The target is a four-helix bundle copper-binding protein from Niabella: METFGNRMAELLNRCAAVCDHCAAACLKEKEVELLAACIEADMACAAVCRTTALLLELGIGEQNALLLCAEVCKHCADECNKHEHDHCRACTEICNECAVECGQSAVA

The starting binder is an antibody Fv: VH: QVQLQESGPGLVKPSETLSLTCTVSGGSLKGYLWTWIRQPPGKGLEWIGYILVAVQDWYNPSLKSRVTISVDTSKSQFSLKLSSVTAADTAVYYCATDPSRRGYSSYAMGVWGHGTTVTVSS VL: DIQMTQSPSSVSASVGDRVTITCRASQGVSSKLAWYQQKPGKAPKLLIYAANSLQSGVPSRFSGSGSGTDFTLTISSLQPEDFATYYCQQYTYLPYTFGQGTKVEIK

Computed backbone of the complex, before any changes:
Amino acid sequence: METFGNRMAELLNRCAAVCDHCAAACLKEKEVELLAACIEADMACAAVCRTTALLLELGIGEQNALLLCAEVCKHCADECNKHEHDHCRACTEICNECAVECGQSAVA
Amino acid sequence: QVQLQESGPGLVKPSETLSLTCTVSGGSLKGYLWTWIRQPPGKGLEWIGYILVAVQDWYNPSLKSRVTISVDTSKSQFSLKLSSVTAADTAVYYCATDPSRRGYSSYAMGVWGHGTTVTVSS
Amino acid sequence: DIQMTQSPSSVSASVGDRVTITCRASQGVSSKLAWYQQKPGKAPKLLIYAANSLQSGVPSRFSGSGSGTDFTLTISSLQPEDFATYYCQQYTYLPYTFGQGTKVEIK
């Protein structure tokens, strides 16, 4: 049986990977300039998710990290949701999940 | 057991603000997605938005410019305000939540209020 | 927005019949799909969440299946209390969206 912390770290790392993939895939699209905001959001979200996973393991600054992660993931989901590419749709789904889960964990 | 009850005026004039309150009993407001959903007469259901207390709120883009969901933790209530209403906003309004503490991808609404009818008419 | 299209729009069936309702998403969604039952004048009641998970307190004659764009609610042996309208809902992508509903009538 997985603990809450193990599940959260798994989600955060999966979200980071999906965001990195989305950024890379966006750079290969024909009209990449229309995806610039999405790419920036992906990069920020991946960084914050990985940092949050680390801080949860260290037991340092957890609440603040989770709140920032929730905010950044929501922004990323909102930006990716403007586009219909498969990689943007995948990013939207996991970033919305991550935003809610991080927020719920921060206030528990 | 979490229980929900909507309240507010049943009749609202066009161009005014619709204001509804959902009273929550049997549980804490924190950690749940407190949701508003509406159903126009004889039609299907439309998700309005939800709020995670002290964290964030999310809204249907079709309503985002006119809608606010807020929380009063001291009264165990969350509220819906919808500005500039028209006849199209006539509906039964429900508050709802996922009461499960599954803590992952399940945000299906397992608890609903009884619904309150709001009519927008001159 | 993801359009959720249910079929049939209505069905008449006898007690004991197997009833199948389908829900098709305009784009692929994950397993974050729910089924609700709504009786006249009442709030919707959650039956199935996560495409195939039975909500607590719901009779086992209800089951859900499907993935991607095509989802199904099955009532294995229709009972008189199952007269209602059934809605699917995707909760994968915002805004969350519901199907138009399927009315089940008992002959």

H: and L: mark the antibody's heavy and light chains, each numbered sequentially, and unprefixed residues belong to the target. Every structure and binding verdict here comes from computation, with nothing measured experimentally.

The site lies across the target's helices. Initially, CDR-H2 rests against L67, K74, V100, G103 and Q104, while CDR-H3 reaches R7, V100 and E101. CDR-L1 makes polar contacts with R89, E93 and E97, and CDR-L3 meets N81, R89, T92 and E93. Each step mutates the current lead, the best design so far, and is judged against it.

Step 1 combines H:Y107L and L:Y93F. The heavy-chain tyrosine packs on V100 and hydrogen-bonds to E101, while the light-chain tyrosine lies against R89, T92 and E93 and hydrogen-bonds to the R89 backbone. The result is expected to be a stronger binder and becomes the current lead. L:F93 keeps the packing without the hydroxyl, and H:L107 makes no lasting contact. Both hydrogen bonds appear dispensable, though the contacts do not explain the gain.

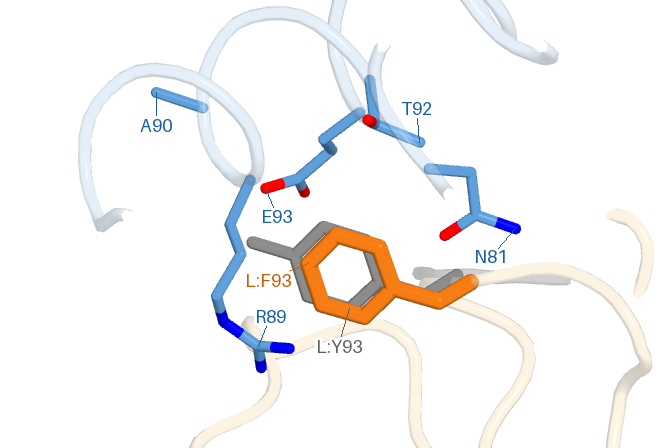
L:Y93F beside R89, T92 and E93, with the old side chain gray, the new one orange and target residues blue. Dashes in these pictures mark polar contacts in a single prediction; the discussion ignores those that don't recur across predictions.

Step 2 tries H:Q56L and L:L94F. In the current lead, H:Q56 packs on K74 and the L:L94 backbone hydrogen-bonds to N81. This pair is expected to give a weaker binder. H:L56 spreads across A70, E71 and K74, but L:F94 only grazes N81 and N96, without the hydrogen bond. H:V55 also leaves G103, and L:F93 leaves T92, suggesting that the pair sits less well in this background.

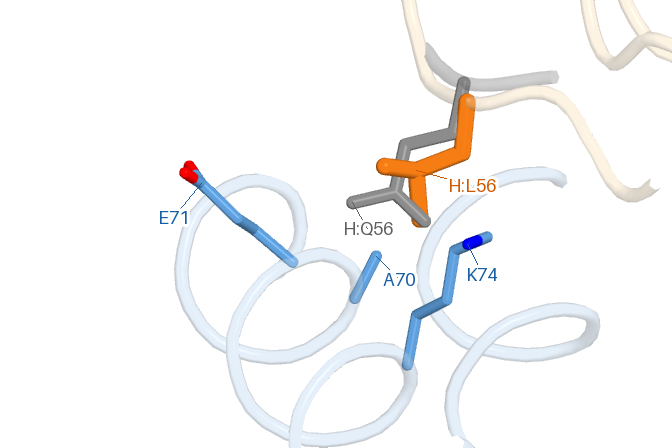
H:Q56L with A70, E71 and K74.

Step 3 makes L:S30R and L:F93M, replacing a serine that hydrogen-bonds to E93 and the ring on R89, T92 and E93. A much weaker binder is expected. L:R30 forms salt bridges with E93 and E97, and H:Y104 gains packing on E101, but L:M93 misses R89. The backbone hydrogen bonds from L:G28 to R89 and L:L94 to N81 also disappear. Complementary charge apparently cannot make up for this looser fit.

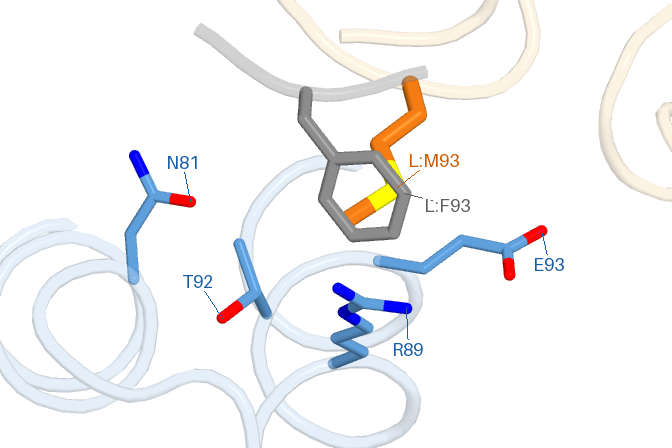
L:F93M with N81, R89, T92 and E93.

Step 4 brings H:R101S, H:R102E and L:Q27I. The arginines only brush the target, H:R101 at Q104 and A108 and H:R102 at E101 and Q104, whereas L:Q27 packs on R89 and hydrogen-bonds to it. The variant is expected to be a weaker binder. Neither new heavy-chain residue holds a contact. Isoleucine still packs on R89, but its side chain cannot hydrogen-bond, and L:G28 loses its bond too. Losing these polar partners for R89 may contribute.

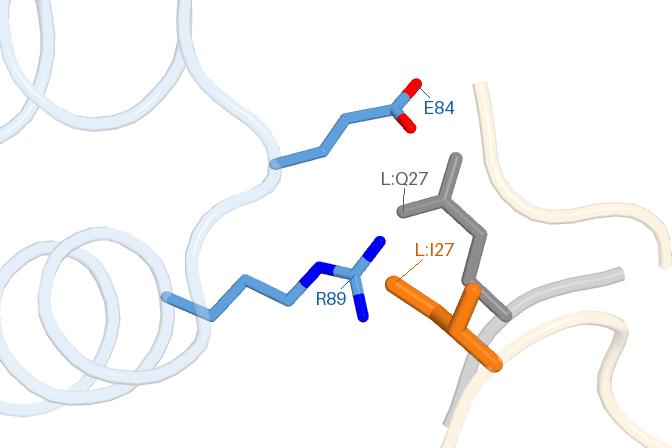
L:Q27I near E84 and R89.

Step 5 introduces H:Y104G, L:S30M and L:F93I. The original residues respectively pack on R7, hydrogen-bond to E93, and cover R89, T92 and E93. Together, the mutations are expected to make a much weaker binder. No reliable pose emerges, so new contacts are unknown. Removing two aromatic rings and a hydrogen-bonding serine plausibly strips away too much support.

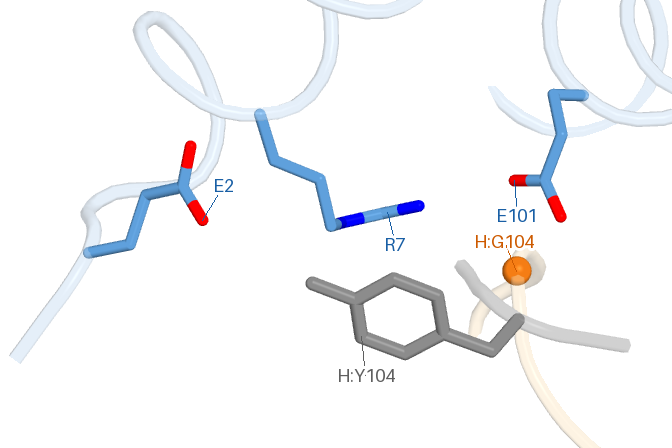
H:Y104G with E2, R7 and E101.

Step 6 pairs H:S105Y with L:G28A. The serine has no persistent target contact, and the glycine bonds to R89 through its backbone. The design is expected to bind about equally well, so the current lead stays. H:Y105 finds no steady partner, and L:A28 preserves the hydrogen bond. A backbone interaction can survive a side-chain change, and a methyl group seems to fit here.

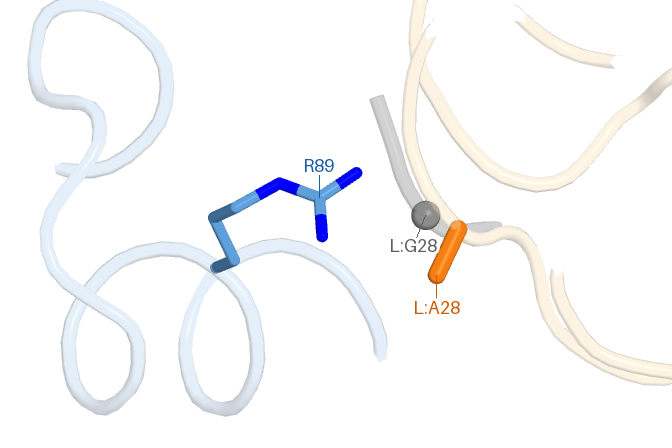
L:G28A beside R89.

Step 7 combines H:D57E, H:R101F and L:L94F. H:D57 skims K74, H:R101 skims Q104 and A108, and L:L94 makes its backbone bond to N81. The expectation is a far weaker binder. The complex cannot be placed with confidence, leaving the cause unresolved. All three side chains change shape, which might disturb their loops.

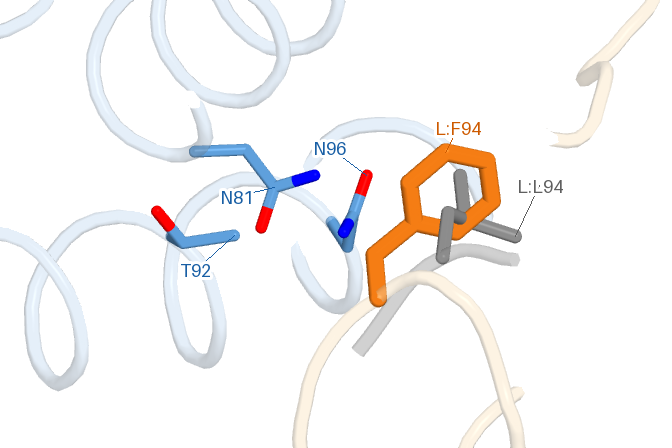
L:L94F with N81, T92 and N96.

Step 8 tests H:D57G and L:T92V, changing the aspartate at the edge of K74 and a threonine packed on E93. This design is expected to be a much weaker binder, and it has no dependable pose. Glycine may loosen CDR-H2, while valine keeps threonine's shape but puts a nonpolar group beside an acid. Either could matter.

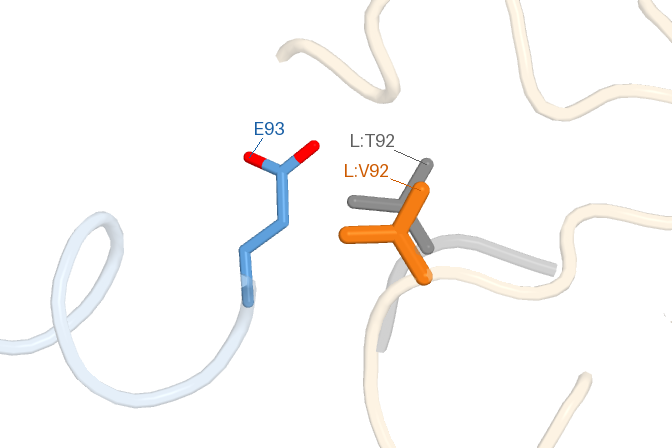
L:T92V next to E93.

Step 9 applies H:R101L, L:G28Y and L:S30H. The arginine lightly touches Q104 and A108, while the glycine and serine hydrogen-bond to R89 and E93, respectively. Here a weaker binder is expected. H:L101 just reaches Q104, L:Y28 grazes R89, and L:H30 packs on E93, with both hydrogen bonds gone. Bulky rings probably keep CDR-L1 from approaching as small residues allow.

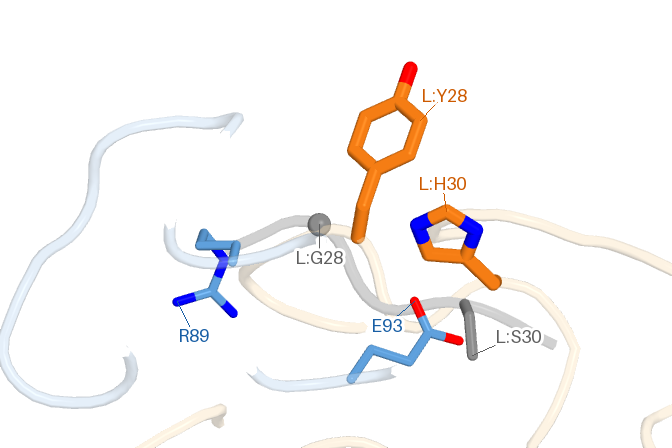
L:S30H and L:G28Y with R89 and E93.

Step 10 makes H:Q56R and L:F93G, altering the glutamine against K74 and the ring against R89, T92 and E93. The combination is expected to be a far weaker binder, with no trustworthy pose. Arginine would bring positive charge near K74, and glycine removes the ring's entire packing surface. Both are plausible liabilities.

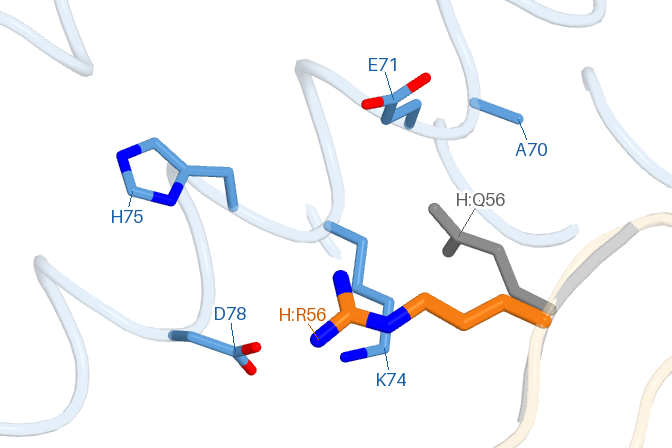
H:Q56R laid onto the earlier design's pose, near A70, E71, K74, H75 and D78.

Step 11 tries H:G103A, L:S30F and L:F93L. H:G103 barely reaches E101, L:S30 bonds to E93, and L:F93 covers its usual patch. A much weaker binder is the expected result, and its placement is uncertain. Leucine is hydrophobic but lacks a flat face, which may matter here, although the lost serine or a stiffer CDR-H3 could also be responsible.

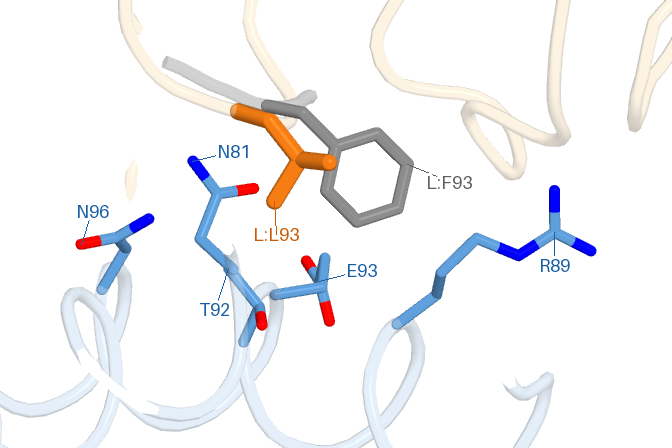
L:F93L among N81, R89, T92, E93 and N96.

Step 12 combines H:S105R, L:T92N and L:F93R. The serine has no stable contact, the threonine packs on E93, and the phenylalanine spans R89, T92 and E93. These mutations are expected to yield a far weaker binder. No convincing pose is found. Arginine at L:93 could repel R89, and every nonaromatic replacement there has accompanied a large predicted loss, though always alongside other mutations.

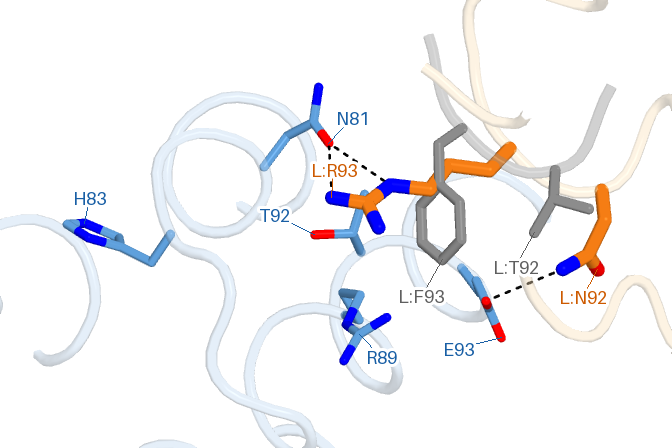
L:F93R and L:T92N with N81, H83, R89, T92 and E93.

Step 13 introduces H:A54L, H:Q56L and L:Y96L. Of the old residues, only H:Q56 has a steady contact, with K74. The variant is expected to be a stronger binder and takes over as the current lead. H:L56 packs on A70, E71 and K74, while the other new leucines make no lasting contact. Leucine plausibly suits the alanine and the hydrocarbon stems of the charged residues. It made the same contacts in step 2, however, so the accompanying mutations evidently matter.

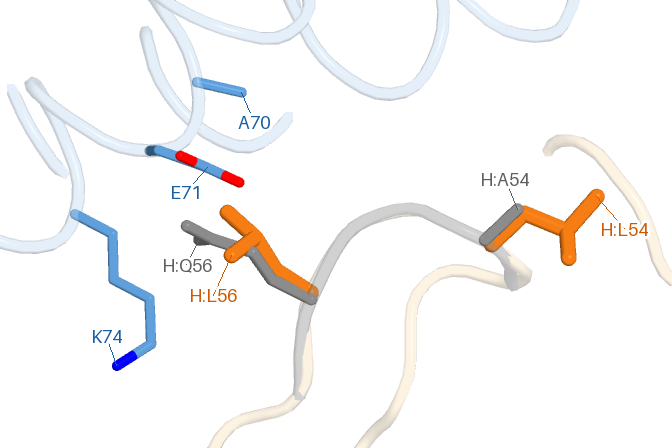
H:Q56L and H:A54L with A70, E71 and K74.

Step 14 pairs H:Y104D with L:T92S. In the current lead, H:Y104 lies on N96, E97 and V100, and L:T92 packs on E93. The pair is expected to produce a weaker binder. L:S92 keeps its packing and adds a hydrogen bond to E93, but H:D104 merely grazes E101, and L:G28 loses its bond to R89. Trading a broad ring for a negative charge near glutamates probably outweighs the new bond.

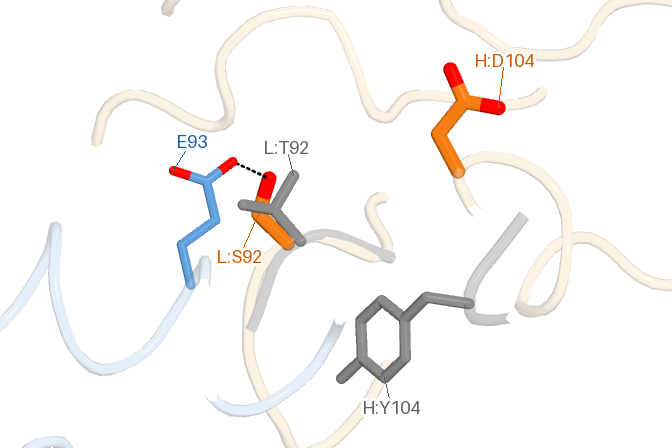
H:Y104D and L:T92S with E93, the old binder laid onto the new pose.

Step 15 makes H:D98N, H:M109A and L:L94F. Neither heavy-chain residue has a steady target contact, and L:L94 bonds to N81 through its backbone. This design is expected to be a stronger binder and becomes the current lead. L:F94 now keeps that bond and packs on N96, unlike in step 2. H:L56 exchanges E71 for A99, H:D57 gains a backbone hydrogen bond to K74, and H:L33 leaves V100. H:N98 and H:A109 still make no steady contact, but might help the loops settle differently.

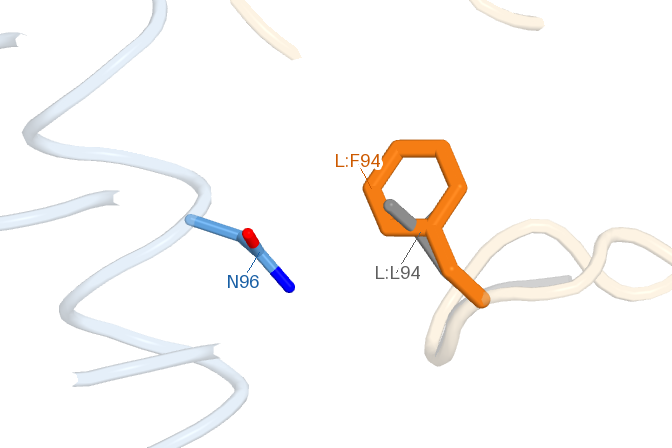
L:L94F beside N96.

The step 15 design is the best overall, with a confidently modelled interface, and is expected to be a much stronger binder than the start. It carries H:A54L, H:Q56L, H:D98N, H:Y107L, H:M109A, L:Y93F, L:L94F and L:Y96L.

Its sequence is: VH: QVQLQESGPGLVKPSETLSLTCTVSGGSLKGYLWTWIRQPPGKGLEWIGYILVLVLDWYNPSLKSRVTISVDTSKSQFSLKLSSVTAADTAVYYCATNPSRRGYSSLAAGVWGHGTTVTVSS VL: DIQMTQSPSSVSASVGDRVTITCRASQGVSSKLAWYQQKPGKAPKLLIYAANSLQSGVPSRFSGSGSGTDFTLTISSLQPEDFATYYCQQYTFFPLTFGQGTKVEIK

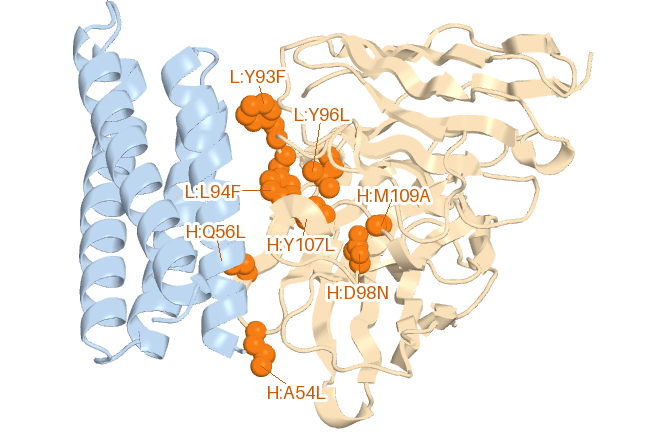
The whole final complex, with the target pale blue, the binder pale orange and side chains that differ from the start as orange spheres.

The predictions favor hydrophobic packing flanked by polar contacts, although no mutation was tested alone. On the heavy chain, that means aliphatic side chains at H:52, H:55 and H:56, covering L67, A70, K74, A99 and G103. It also means aromatic rings at H:W58 and H:Y104 around V100, and arginine at H:102 to pair with E101.

On the light chain, they favor phenylalanine at L:93 against R89 and T92, and at L:94 against N96 provided the backbone bond to N81 survives. R89 suits glutamine at L:27 and a small residue at L:28, while E93 and E97 suit L:S30, L:T92 and the positive L:K32. They disfavor nonaromatic residues at L:93, bulk at L:28 or L:30, and removing the H:Y104 ring. Above all, avoid gaining a local contact at the cost of the backbone hydrogen bonds to R89 and N81.